Student: The binder covers a surface made mostly of strands, with a few loop residues, on the tail terminator from Paenibacillus.

The target sequence is: MALISEIEAIEAFIRAKYPQASYEKQTVPEQPTPGLFVVRFLRDGRTLETGMHYRIDRDYQIIHFARYPEETMPVMSELSAAIYAEGGLPDVHMRFEGFGFAQPVLTENKIYATVGVLQTTVREMKPQRQYDKINHIHPRYV

The starting antibody Fv is: VH: EVQLQQSGPELVKPGASVKMSCKASGYTLDDYDFHWVKQKPGQGLEWIGYIDTVLGIKKYNEKFKGKATLTSDKSSSTAYMELSSLTSEDSAVYYCARLFLGPYWGQGTLVTVSA VL: DIVMTQSPATLSVTPGDRVSLSCRASQSVRRRLHWYRQKSHESPRLLIKYASDLESGIPSRFSGSGSGSDFTLSINSVEPEDVGVYYCQNLGPFGLTFGSGTKLEIK

Predicted structure:
């Protein structure tokens, strides 16, 4: 499963709860607007669990912007509750391992950001012969 | 590749301040997390804090609040750390590192506080 | 705060030995436990991430295991170049903690 598909699945999960919000992947815009969510891949690790399956641990950053801290804290608290209630994203075989977020901070753009980290685990089949040359994921926009 | 180049060694007197730099080069312009780590001679690694130059976020280890001040210059991809009210306990090698989408470590800056 | 305790503090071995280094966290860090080696006068170098994922360019004699609060770094045949101090590290969402370190020496 490609990393882009996982980011899109996480975005879709958030969008189901906040359909009127705006969304960006990986890159924080220079001028973020109130209501924006950004989903960023941070790091992963890959372990061969069986002769046929990898366990992949991935960490994602979820950033929410708002004009006031009282607008973003409830959003991230509600998202936290939804993450723990859902437990994962079956369509991409992802399990949610944990989520935490910090107090809002005032950014240089004079709006607040709340940063959370979503910890996930995915189990994937070991790549077949046609995937052996592309079994590592390379960020496209770096 | 990403490289972190730190400023040169400093010999300073007790009570003074010192400001050191960490310049990033390479292709991670949207990855501005700079962590700072202290290592006294013959001792382990101690996290000081980090700065995110994109969001303007700073976090400090409680032990270093009031001792360390983190700043940055986004246009030059450079992070700075200033240590104030220096004592002999501040003599150490100080590393900068980028840990998300990394890790990348600087070569260290030696600070020696001598009367 | 998470406290990372490493044992032994010093390990003296003969080349070719199999060794195991221990790291214990004061609370669960799940698999967010990473191993570094630091040689004299050098910056720390990542060996293993997420408990068991060997970093690119690190020899296959290194391996990691564990989850939760108890972790092990193994070297299945120690070479002279492996001398140094080994640190476990947790990189949390908003900070990081290093273990106390294990010094590996060749007899």
């Amino acid at each position: 499963m490609a990393l882009i598909s996982e980011i899109e699945a996480i975005e879709a999960f958030i969008r189901a709860k906040y359909p009127q919000a705006s969304y960006e992947k990986q890159t924080v815009p220079e001028q973020p607007t109130p209501g924006l969510f950004v989903v960023r891949f941070l790091r992963d690790g890959r372990t061969l669990e069986t002769g046929m399956h990898y366990r992949i641990d991935r960490d994602y950053q979820i950033i929410h912007f708002a004009r006031y801290p009282e607008e973003t804290m409830p959003v991230m608290s509600e998202l936290s509750a939804a993450i723990y209630a859902e437990g994962g994203l079956p369509d991409v075989h992802m399990r949610f391992e944990g989520f935490g977020f910090a107090q809002p901070v005032l950014t240089e753009n004079k709006i607040y950001a709340t940063v959370g980290v979503l910890q996930t685990t995915v189990r994937e089949m070991k790549p077949q012969r046609q995937y052996d040359k592309i079994n590592h994921i390379h960020p496209r926009y770096v | 590749e990403v490289q972190l180049q730190q400023s040169g060694p400093e010999l300073v007197k007790p009570g003074a301040s010192v400001k050191m730099s960490c310049k990033a080069s390479g292709y991670t312009l949207d990855d501005y997390d700079f962590h700072w780590v202290k290592q006294k001679p013959g001792q382990g690694l101690e996290w000081i804090g980090y700065i995110d130059t994109v969001l303007g976020i700073k976090k400090y280890n409680e032990k270093f609040k009031g001792k360390a001040t983190l700043t940055s210059d986004k246009s030059s991809s450079t992070a700075y750390m200033e240590l104030s009210s220096l004592t002999s306990e501040d003599s150490a090698v100080y590393y900068c590192a980028r840990l998300f989408l990394g890790p990348y470590w600087g070569q260290g800056t030696l600070v020696t506080v001598s009367a | 705060d998470i406290v990372m305790t490493q044992s032994p503090a010093t390990l003296s071995v003969t080349p070719g030995d199999r060794v195991s280094l221990s790291c214990r966290a004061s609370q669960s860090v799940r698999r967010r436990l990473h191993w570094y080696r630091q040689k004299s006068h050098e910056s720390p170098r990542l060996l293993i991430k997420y408990a068991s994922d060997l970093e690119s360019g690190i020899p296959s004699r290194f391996s990691g295991s564990g989850s939760g609060s108890d972790f092990t770094l193994s070297i299945n045949s120690v070479e002279p170049e492996d001398v140094g101090v080994y640190y476990c590290q947790n990189l949390g969402p908003f900070g990081l903690t290093f273990g106390s370190g294990t010094k590996l020496e060749i007899k």

How do they meet?

Tutor: Structures and binding effects here are all computed, not measured. Numbering runs sequentially along each chain. VL CDR-L1 and CDR-L2 face a charged patch around target R43, D57 and D59, while CDR-L3 lies across target G100 to A102, V115 and V117. VH CDR-H2 meets target V28, F65 and V105, and CDR-H3 sits by target F41 and L42. Each mutant is compared with the baseline, the best design so far.

Student: What does VL R32K/D53N do?

Tutor: Computed binding goes down sharply. In the baseline, VL R32 forms salt bridges with target D57 and D59 and hydrogen bonds to the backbone of target R58 and T120. VL D53 bonds to the target R46 backbone. The mutant has no reliable placement. Lysine keeps the charge but may not reproduce arginine's spread of hydrogen bonds, though either substitution could be responsible.

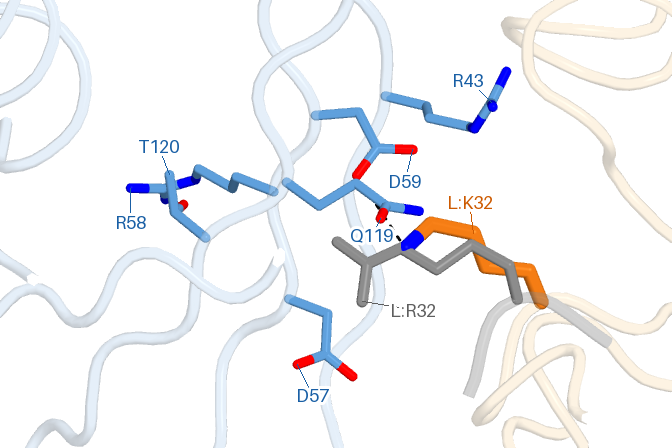
VL R32K near target D57, R58, D59 and T120, with the old side chain gray, the new one orange and target residues blue. Only one of the repeated predictions is pictured each time, with dashes for its possible hydrogen bonds; the discussion ignores those that don't recur across predictions.

Student: And VL F94R, in CDR-L3?

Tutor: It is predicted to weaken binding. The phenylalanine rests against target G100, F101, A102 and V115, whereas arginine only grazes F101. This largely nonpolar patch probably suits a ring better than a charge.

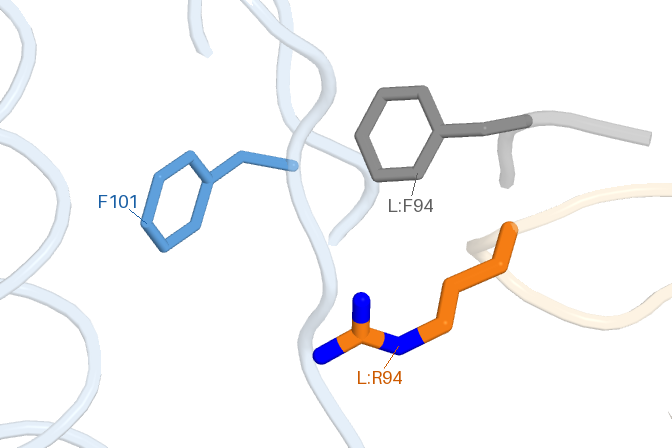
VL F94R beside target F101, with the old binder laid onto the new pose.

Student: What about VL D53E?

Tutor: It scores below the baseline. Glutamate keeps the contacts with target G45 and R46, so these don't explain the drop. Nearby, VL K49 loses its bond to the target D44 backbone and VL Y50 stops leaning on target D59, so the extra length may disturb its neighbors.

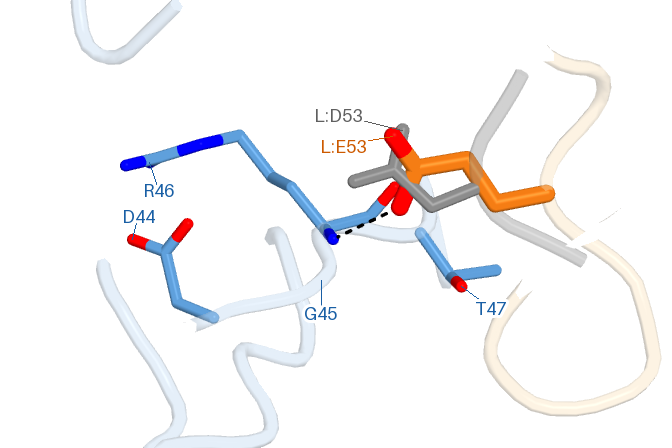
VL D53E alongside target D44 through T47.

Student: How does VL F94W fare?

Tutor: It is predicted to be tolerated, without a gain, so phenylalanine stays. Tryptophan still covers target G100, F101 and A102, though not V115. Set beside the arginine result, this suggests that an aromatic face suits the site.

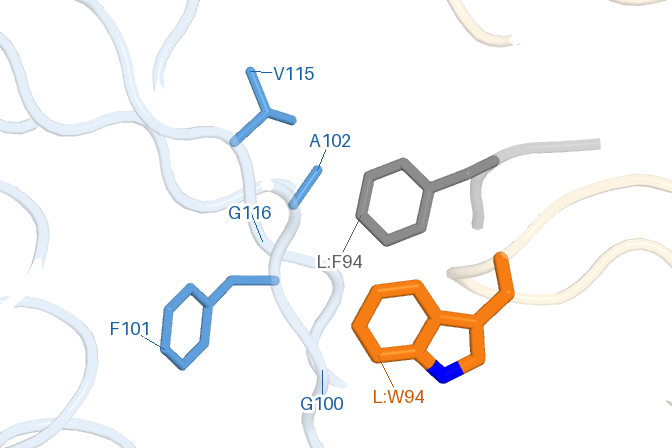
VL F94W with target G100, F101, A102 and V115.

Student: What happens with VL R32N/Y50D?

Tutor: The pair is predicted to be severely damaging, and no dependable complex emerges. VL Y50 normally lies along target R43 to G45, D57 and D59, hydrogen bonding to D59 and the R43 backbone. Removing VL R32's positive charge while adding a negative one near those aspartates plausibly turns attraction into repulsion.

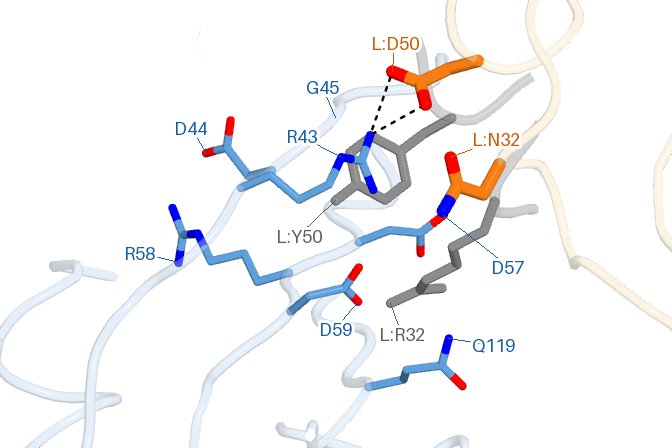
VL R32N/Y50D near target R43, D44, D57 and D59.

Student: And VH F100G with VL D53T?

Tutor: Computed binding is about unchanged, and the baseline stays. VH F100 lies against target L42, which glycine hardly reaches. VL T53 remains against target G45 and R46, trading the R46 backbone bond for one to target T47. The VH ring looks dispensable, unless the substitutions offset each other.

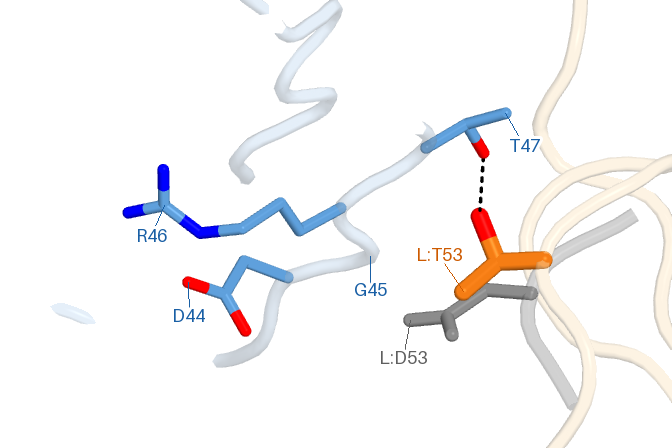
VL D53T beside target G45, R46 and T47.

Student: What does VH L55R do in CDR-H2?

Tutor: This mutant is predicted to bind far more weakly. Leucine contacts target F65, and with arginine the binder cannot be placed with confidence. The likely problem is burying a charge among hydrophobic side chains.

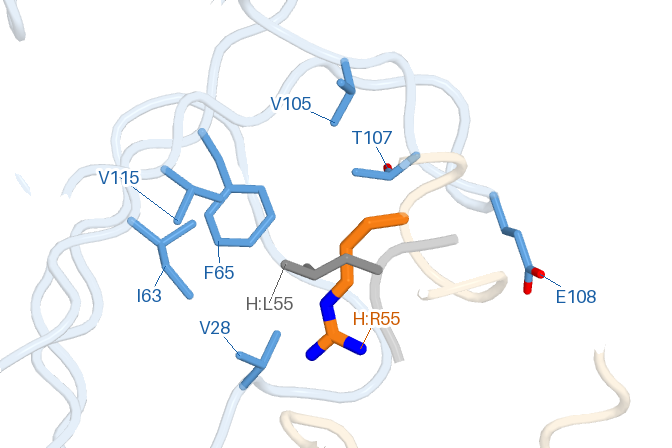
VH L55R laid onto the earlier design's pose, near target V28, I63, F65 and V105.

Student: How about VH F100L with VL P93K?

Tutor: Computed binding goes up, making this the new baseline. VL P93 touches target V117, while lysine extends along target F99, G100, V117 and Q119. Neighboring VL F94 also gains contact with V117. VH L100 only brushes target L42 and R43. The wider CDR-L3 coverage may explain the gain, but neither substitution is tested alone.

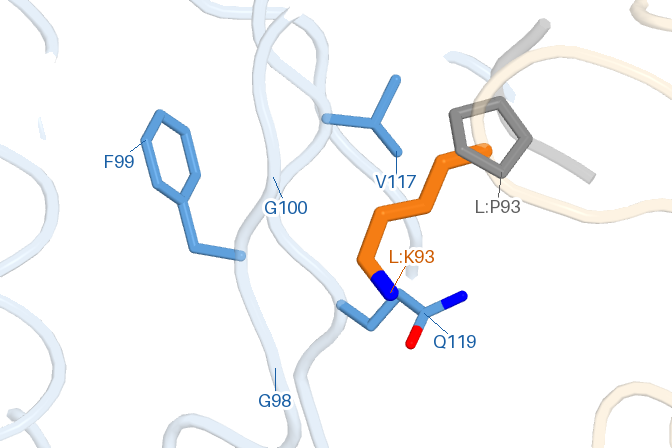
VL P93K with target F99, G100, V117 and Q119.

Student: What comes of VL L91Q?

Tutor: It is predicted to strengthen binding and is carried forward. Leucine simply rests against target R43, whereas glutamine hydrogen bonds to both target R43 and D59. VL H34 gains a bond to R43 too. An amide can donate and accept hydrogen bonds, which probably suits this spot between opposite charges.

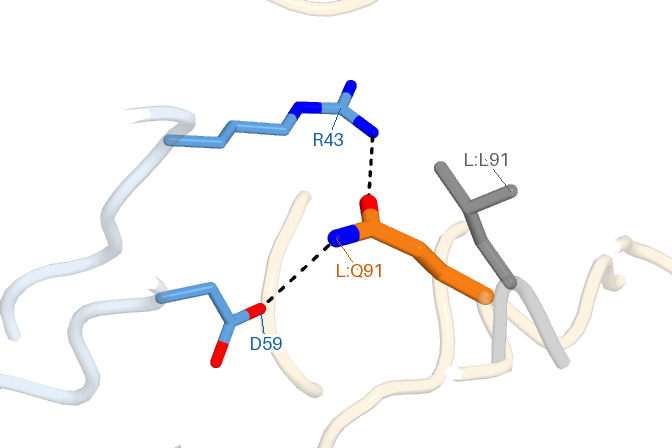
VL L91Q beside target R43 and D59.

Student: And VH V54P with VL R32S?

Tutor: That scores far below the baseline. Serine gives up the salt bridges to target D57 and D59 and the backbone bonds, leaving a faint contact with target Q119. Proline largely loses valine's contact with target V28. The missing arginine network is a likely cause, though proline may contribute.

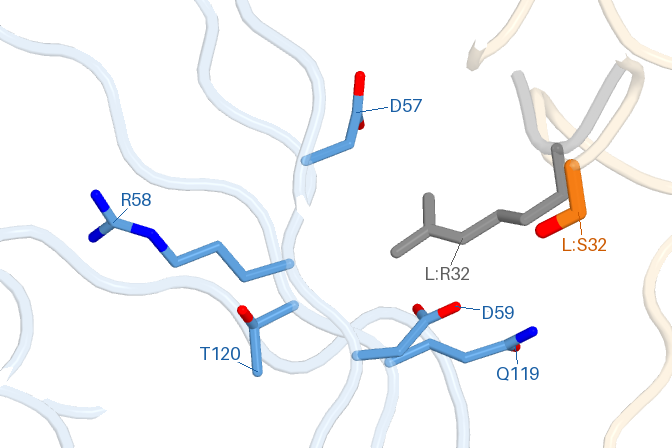
VL R32S near target D57, D59, Q119 and T120.

Student: What about VH Y32F with VL K49Y?

Tutor: Computed binding goes down steeply. VH F32 still touches target R40 but lacks the hydroxyl for tyrosine's bond to the target V28 backbone. In the framework, VL K49's bond to the target D44 backbone gives way to a tyrosine that just skims target R43. Either loss could matter.

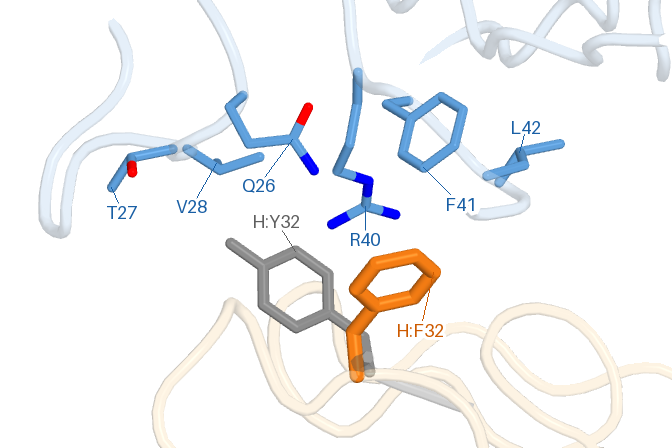
VH Y32F with target V28, R40 and L42.

Student: How does VL Y50V/D53S compare?

Tutor: It is predicted to bind much more weakly. VL V50 still meets target G45 and D57 but loses tyrosine's bonds to target R43 and D59, and VL Q91 loses its D59 bond as well. VL S53 preserves aspartate's contacts, which points toward the missing tyrosine without proving it.

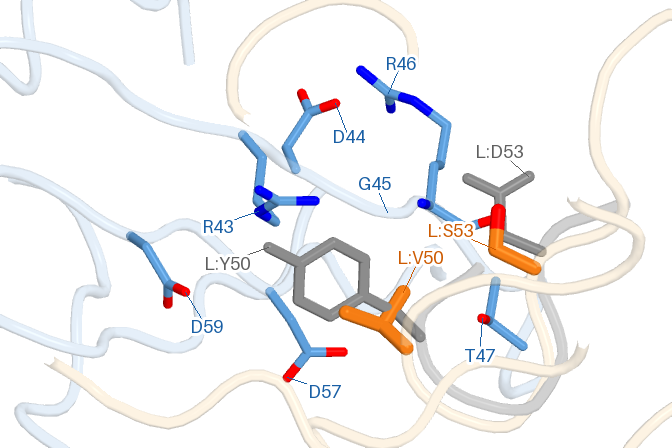
VL Y50V/D53S near target R43, G45, R46, D57 and D59.

Student: And VH Y32F/L101K?

Tutor: It scores about level with the baseline and isn't kept. VH F32 has no stable target contact here, and neither does leucine or lysine at VH 101. Since the bond to target V28 can apparently be spared, VL K49Y becomes the likelier cause of the earlier drop with VH Y32F.

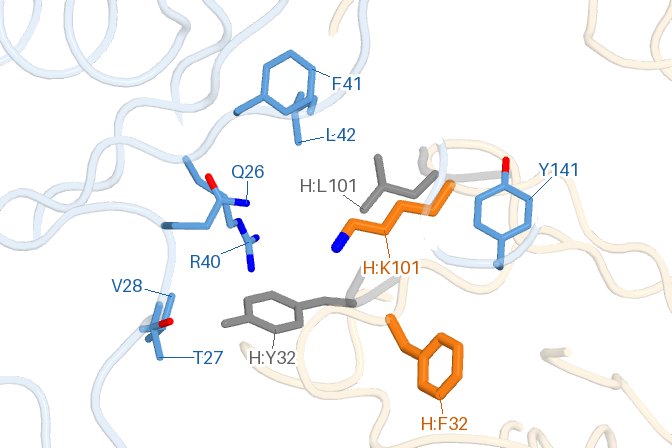
VH Y32F/L101K with target V28, R40, F41 and L42.

Student: What does VL R32L/Y50F do?

Tutor: It is predicted to weaken binding greatly, leaving no trustworthy bound structure. Leucine cannot form salt bridges, and phenylalanine lacks tyrosine's hydroxyl. Hydrophobic bulk seems a poor replacement for polar partners at target D57 and D59.

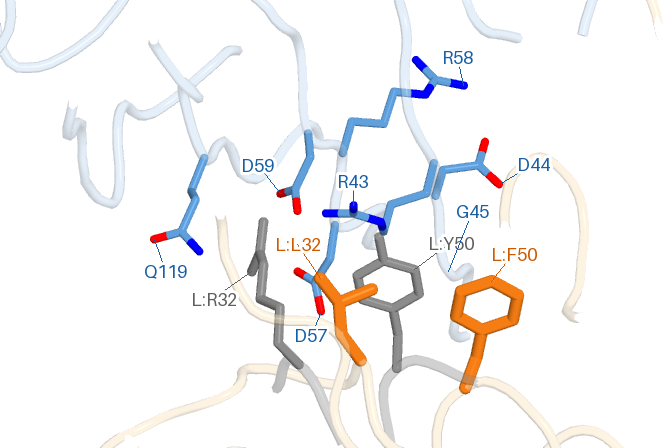
VL R32L/Y50F beside target R43, D57, R58 and D59.

Student: How about VH L101Q with VL R30L?

Tutor: The pair is predicted to be advantageous and joins the baseline. VL R30 gives up a salt bridge and backbone bond with target E97, and leucine settles against target Q119 instead. VH Q101 lightly touches target F41 and L42, where leucine has no lasting contact, and VH L100 gains a backbone hydrogen bond to target R43. The E97 bridge appears expendable, but the gain can't be assigned to either substitution.

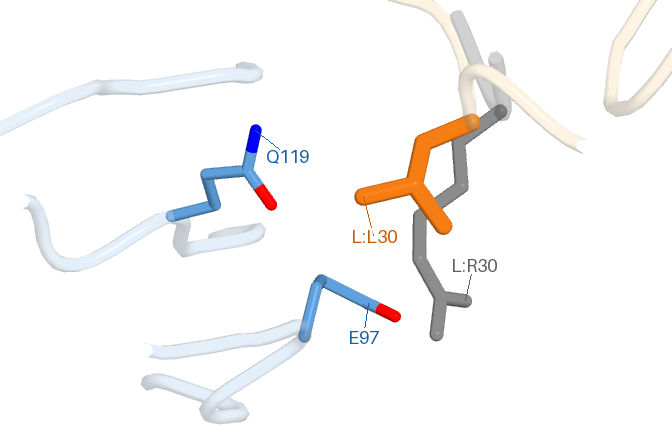
VL R30L with target E97 and Q119.

Student: And VH L100D with VL K93R?

Tutor: Computed binding hardly moves, so the baseline stands. VH D100 swaps a backbone bond to target R43 for a salt bridge, and VL R93 keeps lysine's contacts while adding a bond to target Q119. However, VH L99 and VL H34 lose their bonds to target R43, so gains and losses may cancel.

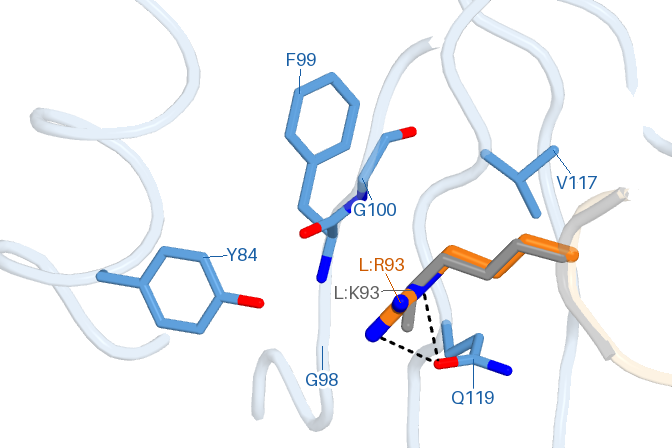
VL K93R near target F99, G100, V117 and Q119.

Student: Which design is best overall?

Tutor: The one carrying VH F100L/L101Q and VL R30L/L91Q/P93K. It is predicted to bind far more tightly than the start, with a confidently modelled interface.

Its sequence is: VH: EVQLQQSGPELVKPGASVKMSCKASGYTLDDYDFHWVKQKPGQGLEWIGYIDTVLGIKKYNEKFKGKATLTSDKSSSTAYMELSSLTSEDSAVYYCARLLQGPYWGQGTLVTVSA VL: DIVMTQSPATLSVTPGDRVSLSCRASQSVLRRLHWYRQKSHESPRLLIKYASDLESGIPSRFSGSGSGSDFTLSINSVEPEDVGVYYCQNQGKFGLTFGSGTKLEIK

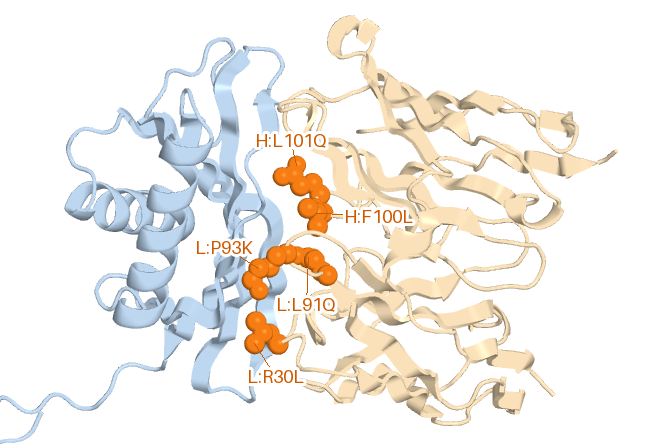
The whole final complex, with the target pale blue, the binder pale orange and side chains that differ from the start as orange spheres.

Student: So what does this target want from a binder?

Tutor: The predictions favor a polar network around target R43, D57 and D59: arginine at VL 32, tyrosine at VL 50 and glutamine at VL 91, with VL K49 reaching the target D44 backbone. Of these, only the glutamine is supported by a single substitution.

Around that network, they favor an aromatic ring at VL 94 over target G100 to A102, a hydrophobic residue such as leucine at VH 55 against target I63 and F65, and probably a long lysine or arginine at VL 93 along target V117 and Q119. Leucine fits at VL 30, and VH 100 and 101 appear to accept varied side chains.

They argue against arginine at VH 55 or VL 94, glutamate at VL 53, and stripping target D57 and D59 of their polar partners.